Interviewer: The target is a DUF2877 domain-containing protein from Eubacteriales: MKYHITETASFAAGILSQYSTGTVHSVYRKTINLHLGPALVALQAASSPLSPVSLITDLQAPEMEALSIQPEDPVSTDGQSITIHSHGTRIIFNLSDALVFDSFLPDQAVPVDTSAVKEAICLSGSGGFSELFSPEPQKDSSDFGKEAFLAVAGKRLEDARHLAASSCYEESSTSLAGLIGLGIGLTPSGDDFLCGFLAGLRFAGQWEHPFARLLRKEISQHLGDTNDISRTFLSCALQGHFSRPVKELPCPDSRKILSSFSQIGHSSGIDTLCGIFYASCFFAAFS

The starting minibinder is: MSRKYEKMTDGEQSEYLRRELEKVARRARKIGASEADSIELLGEFLFKGHPFIEYARLLSVAEEVVKGVELPEQKRALNEMIDFLRELVAAQ

The two are predicted to dock like this:
């Protein structure tokens, strides 16, 4: 059976050129994750949001489910096609006509409209980190999950800012890196927030700031503290590769920002946006 | 939590979680933690270990550990975590 990849991220294309064999890692309704060497790439349903590891297919979610691909199914690639061997059937995805999204974000100061970003966060109604930046943080205070998350996350952000303002960069970077793995689900809120913070460093042209170097080192050393899927996104971010919504963020329209980041997932996109916003405020504390 | 945890047997994982949760309980007792302080300590434990922990395993461990928690505010915080874990298990 023969299908097509309509769009790929440049990072994912690079992985396909480096590694020729692997296995299916996991299968979800709209996504099939593939192990290729040390890396993961994601076959995704049509119209899915584009990440640094995305291979967007021409299939809708029901069509992808009908393929009956299973974890551990063998995978091979020659960089132009991906073949999955499932129950004696070869399923082929051709990339030859795929559009290539450049997932690399240059370390180059560009204006980001922080007011539009904050407005998008406030309009989101999302849980997770957005509650820390909302002027009216409420909801059911008897919810253990929410209360515990906000207590832990809030303390780490407050400590990190105070420590950095006092030039305690090692301690500040340790506090922020402690967000790794924080939260529930396949992409914990802390990991998404850190991906956003790393993007914020790129937008500020501050990737090589002494604090930024310490933070990147701390995150890299603790990638084992989260799951394989989220670790992949953090690893991409450490190499300067980000999703389409992040790359397109320099935009003065809070409604477009909100719409774009909400496509990533219910809270994952907004947690990333919170990381970008926090980074923009973070360096003001250095002066 | 570490990658070492993932390689443990079922019994080793349960024993590890019990020891770590008891450490949290002992720390809460030592500092006289309020319910809110206990929720934060449990949050540090739960959310840092979450990617590697089966909720059902932790729920079983927590239901055992709570029996040994003496102070009412700390017992309430742990029971709130237990209720949260029951919801997560039911949603799987």
């Amino acid at each position: 059976m023969k299908y097509h990849i309509t769009e790929t991220a440049s990072f994912a294309a690079g992985i396909l050129s480096q590694y020729s064999t692997g296995t299916v890692h996991s299968v979800y309704r709209k996504t099939i994750n593939l192990h290729l060497g040390p890396a993961l790439v994601a076959l995704q349903a049509a119209s899915s949001p584009l990440s640094p590891v995305s291979l967007i297919t021409d299939l809708q979610a029901p069509e992808m489910e009908a393929l009956s691909i299973q974890p551990e199914d063998p995978v091979s690639t020659d960089g132009q096609s991906i073949t999955i061997h499932s129950h004696g059937t070869r399923i082929i995805f051709n990339l030859s006509d795929a559009l290539v999204f450049d997932s690399f974000l240059p370390d180059q100061a560009v204006p980001v409209d922080t007011s539009a970003v904050k407005e998008a966060i406030c309009l989101s109604g999302s849980g997770g980190f957005s509650e820390l930046f909302s002027p009216e943080p409420q909801k059911d205070s008897s919810d253990f999950g929410k209360e515990a998350f906000l207590a832990v996350a809030g303390k780490r952000l407050e400590d990190a800012r105070h420590l950095a303002a006092s030039s305690c960069y090692e301690e500040s970077s340790t506090s922020l890196a402690g967000l790794i793995g924080l939260g529930i689900g396949l992409t914990p809120s802390g990991d998404d927030f850190l991906c956003g913070f790393l993007a914020g460093l790129r937008f500020a042209g501050q990737w090589e700031h002494p604090f930024a170097r310490l933070l990147r080192k701390e995150i890299s050393q603790h990638l084992g503290d989260t799951n394989d899927i989220s670790r992949t996104f953090l690893s991409c971010a450490l190499q300067g590769h980000f999703s389409r919504p992040v790359k397109e963020l320099p935009c003065p329209d809070s409604r477009k920002i909100l719409s774009s980041f909400s496509q990533i997932g219910h809270s994952s996109g907004i947690d990333t946006l919170c990381g970008i916003f926090y980074a923009s405020c973070f360096f003001a504390a250095f002066s | 939590m570490s990658r070492k945890y993932e390689k443990m047997t079922d019994g080793e994982q349960s024993e590890y979680l019990r020891r770590e949760l008891e450490k949290v309980a002992r720390r809460a007792r030592k500092i006289g933690a309020s319910e809110a302080d206990s929720i934060e300590l449990l949050g540090e434990f739960l959310f840092k270990g979450h990617p590697f922990i089966e909720y059902a395993r932790l729920l079983s461990v927590a239901e055992e550990v709570v029996k040994g928690v003496e102070l009412p505010e700390q017992k309430r915080a742990l029971n709130e975590m237990i209720d949260f874990l029951r919801e997560l298990v039911a949603a799987q």

All structures and binding effects here are computed rather than measured.

The first round gives the binder glutamine in place of Leu42 and serine in place of both Phe47 and Lys48. True or false: it no longer binds as well as the start, our reference.

Designer: True, it is predicted to bind far less well, so the reference stays. On the binder's second helix, Leu42 rests against target Phe144, Phe47 nestles among target residues including Ala148, Phe149 and Leu182, and Lys48 hydrogen-bonds to the target backbone at Gly178 and Ile180. The variant has no reliable placement, plausibly because these polar replacements give up both hydrophobic packing and lysine's reach.

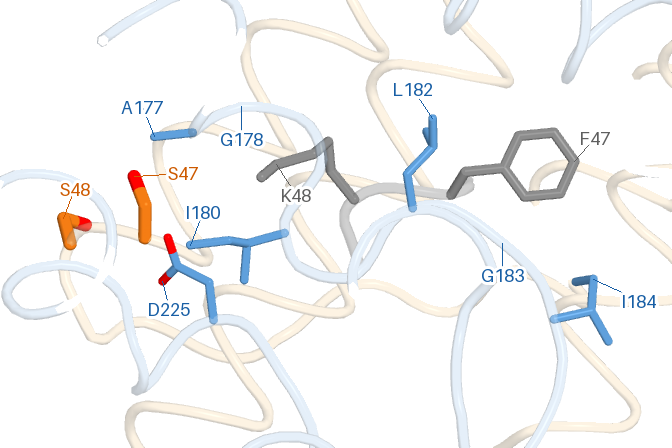
Serine in place of binder Phe47 and Lys48, overlaid on the reference pose near target Gly178, Ile180 and Leu182, with old side chains gray, new ones orange and target residues blue. Here and below, any dashes link polar atoms that lie close in one sampled model; the discussion ignores those that don't recur across predictions.

Interviewer: Describe the binding consequence of glutamine in place of His50, isoleucine in place of Pro51 and lysine in place of Glu64.

Designer: Decline, and a large predicted one. Binder His50 lies against target Ile184, Pro51 grazes target Asn227, and Glu64 has no lasting contact. The variant cannot be placed with confidence; losing the histidine's packing may contribute.

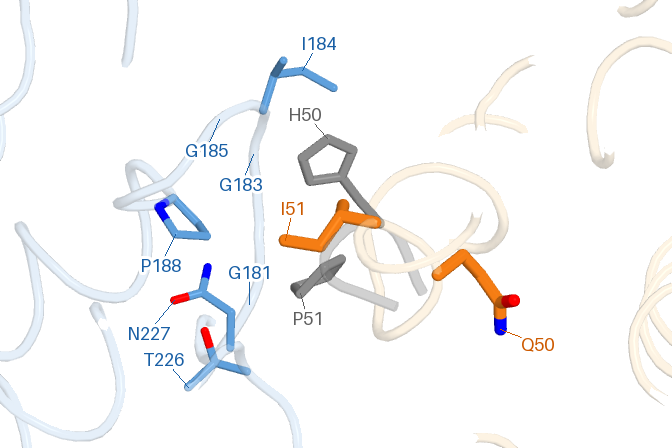
Isoleucine in place of binder Pro51 and glutamine in place of His50, overlaid near target Ile184 and Asn227.

Interviewer: Do tyrosine in place of both Arg3 and Ile39, isoleucine in place of Phe47 and histidine in place of Phe52 push affinity up or down?

Designer: Far down, in the prediction, with no dependable pose. Binder Ile39 normally fits against target Phe144, Glu147 and Ala148. Tyrosine may crowd that spot, while branched isoleucine may fill the space left by the Phe47 ring poorly.

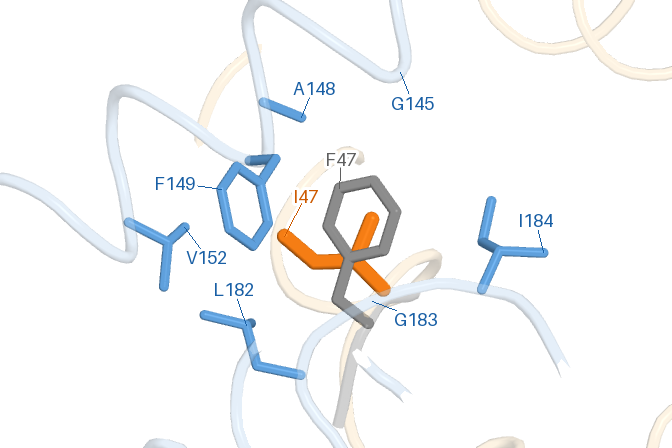
Isoleucine in place of binder Phe47, with target Ala148, Phe149 and Leu182.

Interviewer: What's the binding outcome of isoleucine in place of Phe47, tyrosine in place of Phe52 and tryptophan in place of Phe84?

Designer: A large predicted reduction, again without a settled pose. Losing binder Phe47 is a recurring suspect. However, Phe84, on the binder's fourth helix, covers target Phe144, Gly145 and Ile184, where tryptophan could be too bulky.

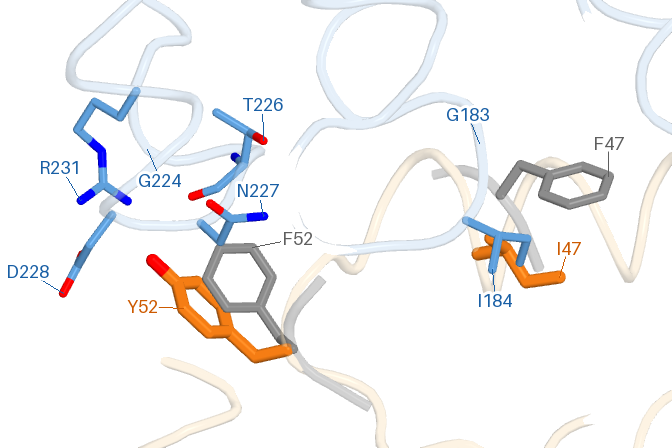
Isoleucine in place of binder Phe47 and tyrosine in place of Phe52, overlaid near target Ile184 and Thr226.

Interviewer: Tell me if glutamate in place of Asp37, phenylalanine in place of Leu46 and lysine in place of Glu80 compromise binding.

Designer: They don't; they strengthen predicted binding, and this becomes the reference. Binder Leu46 only brushes target Phe144, whereas phenylalanine packs against it and target Ile184. Binder Glu80 sits near the like-charged target Glu147; lysine forms a salt bridge there and hydrogen-bonds to the backbone of target Ser141. Both plausibly help, although binder Phe47 loses touch with target Gly145. Position 37 makes no steady contact either way.

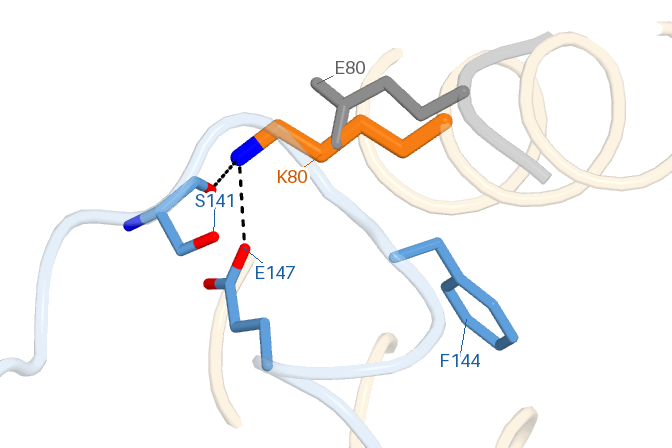
Lysine in place of binder Glu80, with target Ser141, Phe144 and Glu147.

Interviewer: True or false: tyrosine in place of both Glu40 and Phe84, with isoleucine in place of Phe52, makes a weaker binder.

Designer: False; predicted binding barely shifts, and the reference stays. Binder Tyr40 adds contact with target Val152, and Tyr84 with target Asp143, while position 52 loses a faint touch on target Gly224. Extra contact need not bring a gain.

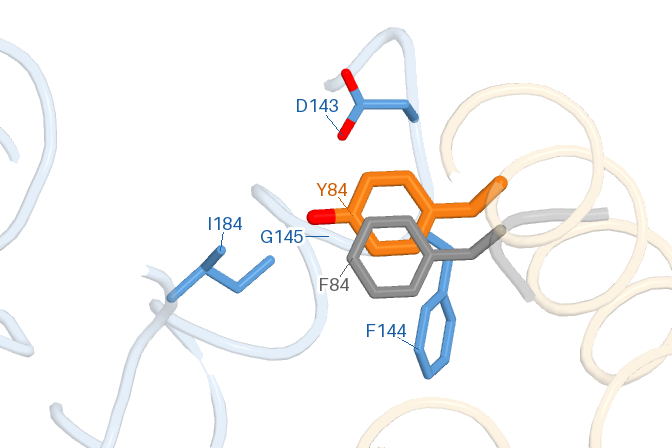
Tyrosine in place of binder Phe84, with target Asp143, Phe144 and Ile184.

Interviewer: True or false: with tyrosine in place of Glu44, aspartate in place of Phe47 and phenylalanine in place of Tyr55, binding falls short of the reference.

Designer: True, modelled binding falls far short, and no convincing pose emerges. Tyrosine cannot keep binder Glu44's salt bridge to target Arg156, and aspartate brings a charge into Phe47's largely nonpolar site. Either could be costly.

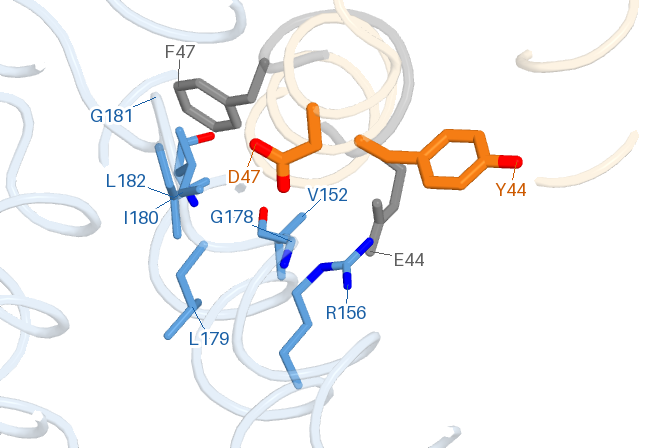
Aspartate in place of binder Phe47 and tyrosine in place of Glu44, overlaid near target Arg156 and Leu182.

Interviewer: What follows from tyrosine in place of Phe46, lysine in place of Phe47 and phenylalanine in place of Tyr55?

Designer: Decline, predicted to be steep, with the pose uncertain. Positive charge seems no more welcome than negative at binder position 47. Tyr46 might also bury a hydroxyl against target Phe144 and Ile184.

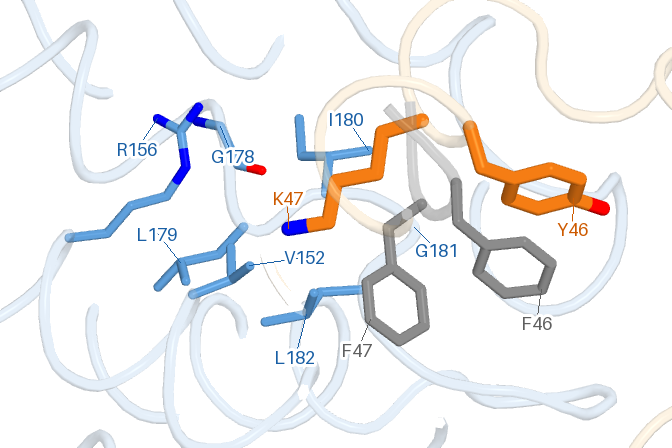
Lysine in place of binder Phe47 and tyrosine in place of Phe46, overlaid near target Val152 and Leu182.

Interviewer: Does affinity go up or down with phenylalanine in place of Glu40, lysine in place of Gly43, isoleucine in place of Phe46 and methionine in place of Phe84?

Designer: Sharply down, as computed, with no trustworthy placement. Binder Gly43 skims target Phe144, Ala148 and Val152, so lysine may lack room. The rings at binder positions 46 and 84 also disappear, leaving several possible causes.

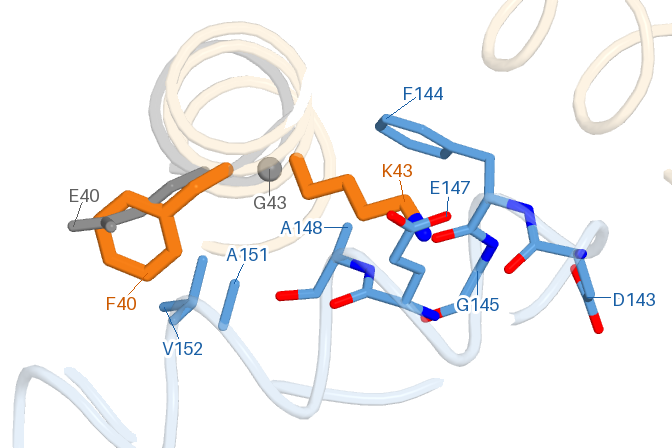
Lysine in place of binder Gly43 and phenylalanine in place of Glu40, overlaid near target Ala148, Ala151 and Val152.

Interviewer: What's the outcome of asparagine in place of Pro51, isoleucine in place of Tyr55 and arginine in place of Lys80?

Designer: A reduction in predicted binding. Arginine keeps the salt bridge to target Glu147 but loses lysine's contacts with target Ser141 and Phe144. Binder positions 51 and 55 lose their light contacts, and binder Phe52 takes over from His50 against target Ile184. The cost could lie in either region.

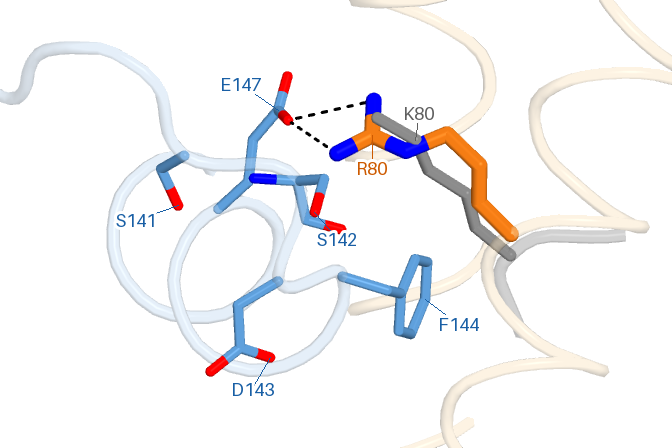
Arginine in place of binder Lys80, with target Ser141, Phe144 and Glu147.

Interviewer: Tell me if lysine in place of Glu40 and glutamine in place of both Phe46 and Met81 compromise binding.

Designer: Yes, predicted binding is severely compromised, and the binder finds no clear pose. Its Phe46 and Met81 both press on target Phe144, a ring that polar glutamines probably cover poorly. Lys40 may also be repelled by target Lys155.

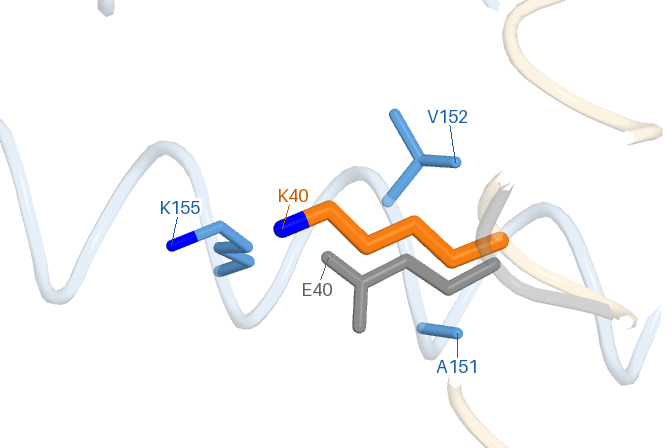
Lysine in place of binder Glu40, overlaid near target Ala151, Val152 and Lys155.

Interviewer: True or false: lysine in place of Arg29, valine in place of Pro51 and arginine in place of Glu87 make a weaker binder.

Designer: False, it is predicted to be stronger and becomes the reference. In the binder's loop, Pro51 only grazes target Asp225, while valine settles against target Thr226. Arg87 forms a salt bridge with target Asp143, a partner unsuited to glutamate. Binder His50 also gains a hydrogen bond to the backbone of target Gly181. Position 29 stays out of steady contact, so the other replacements seem likelier contributors.

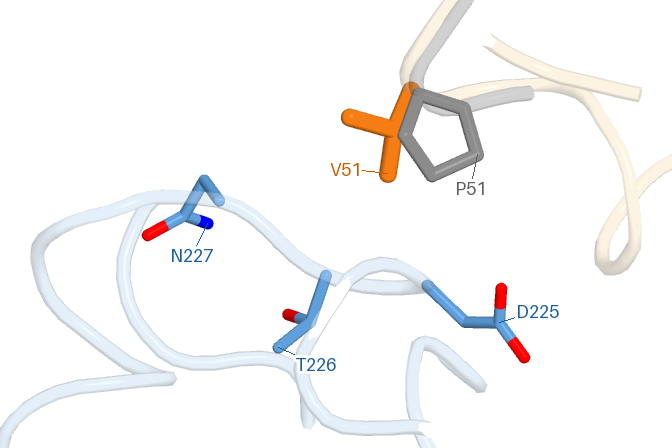
Valine in place of binder Pro51, with target Asp225, Thr226 and Asn227.

Interviewer: True or false: with methionine in place of Ile39, tryptophan in place of Phe52, phenylalanine in place of Tyr55 and arginine in place of Lys80, it no longer binds as well as the reference.

Designer: True, it is expected to bind less well. Met39 misses target Ala148, and binder His50 and Val51 lose their new contacts. Those losses may outweigh gains elsewhere, including Arg80 reaching target Ser141 and Ser142, but the contacts don't settle it.

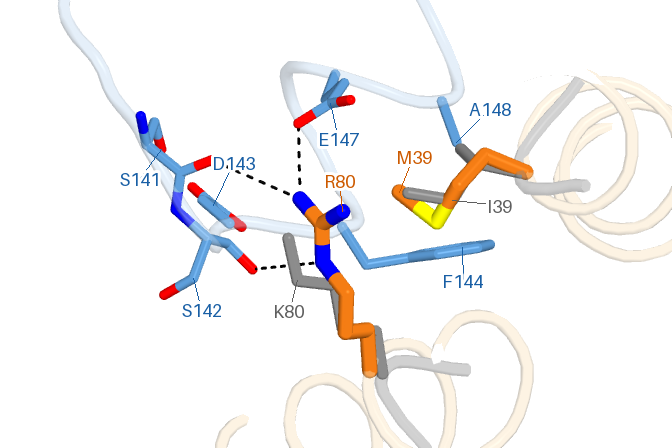
Arginine in place of binder Lys80 and methionine in place of Ile39, with target Ser141, Glu147 and Ala148.

Interviewer: Give a verdict on the binding consequence of lysine in place of Glu22, phenylalanine in place of Gln74 and glutamate in place of Gln92.

Designer: None, to judge by the prediction, so the reference stays. These binder positions have no steady contact with the target before or after.

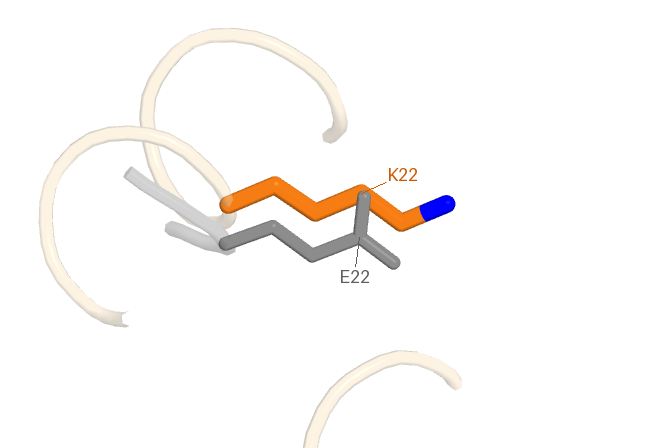
Lysine in place of binder Glu22, with no target residue near enough to draw.

Interviewer: Do glutamine in place of Glu40, tyrosine in place of Gly49, alanine in place of Glu54 and phenylalanine in place of Gln74 push affinity up or down?

Designer: Up, in the prediction, making this the reference. Gln40 keeps contact with target Ala151 and Lys155 and adds Val152. The other replacements make no steady contact, yet binder Phe52 now meets target Thr226, and binder Leu88 meets target Ile184. Since Tyr40 also reaches target Val152 in a round without a gain, a subtle resettling of the binder may matter more.

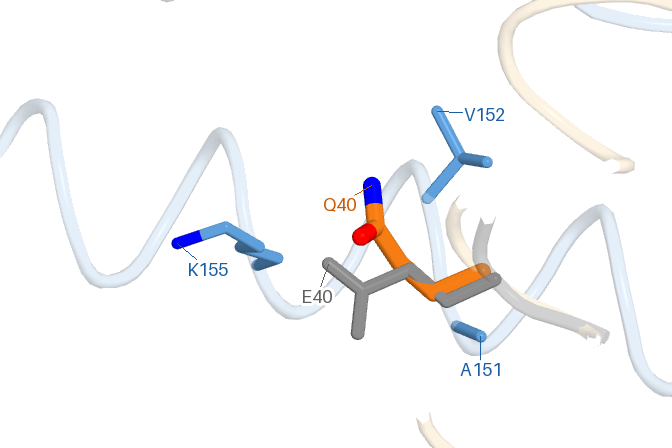
Glutamine in place of binder Glu40, with target Ala151, Val152 and Lys155.

Interviewer: Which design is best overall?

Designer: That one, which carries the replacements from rounds five, twelve and fifteen. Its interface is confidently modelled, and it is predicted to bind far better than the start: MSRKYEKMTDGEQSEYLRRELEKVARRAKKIGASEAESIQLLGEFFFKYHVFIAYARLLSVAEEVVKGVELPEFKRALNKMIDFLRRLVAAQ

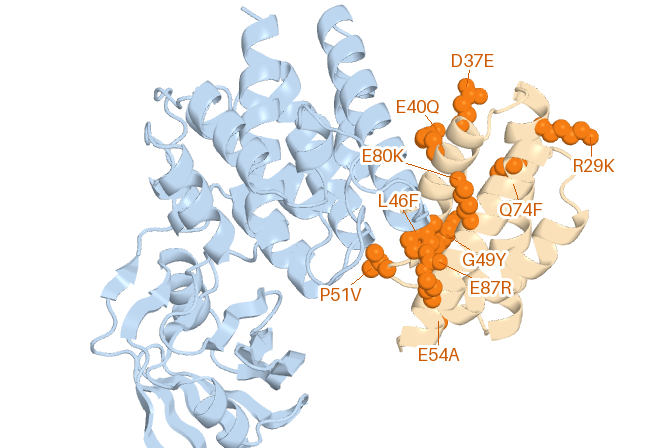
The whole final complex, with the target pale blue, the binder pale orange and side chains that differ from the start as orange spheres.

Interviewer: What does this target want from a binder?

Designer: The predictions favor hydrophobic cover over target Phe144 and Ile184, supplied by binder Ile39, Leu42, Phe46, Met81, Phe84 and Leu88, with the Phe47 ring against target Ala148, Phe149 and Leu182. Around that core they favor complementary charges: binder Glu44, Lys80 and Arg87 pair with target Arg156, Glu147 and Asp143, respectively. Binder His50 hydrogen-bonds to the target backbone, while nonpolar Val51 and Phe52 lie against the target's Thr226 loop.

They argue against replacing binder Phe47, making the core polar, crowding Gly43 or putting arginine in place of Lys80. Because the replacements always come in groups, each of these preferences remains an inference.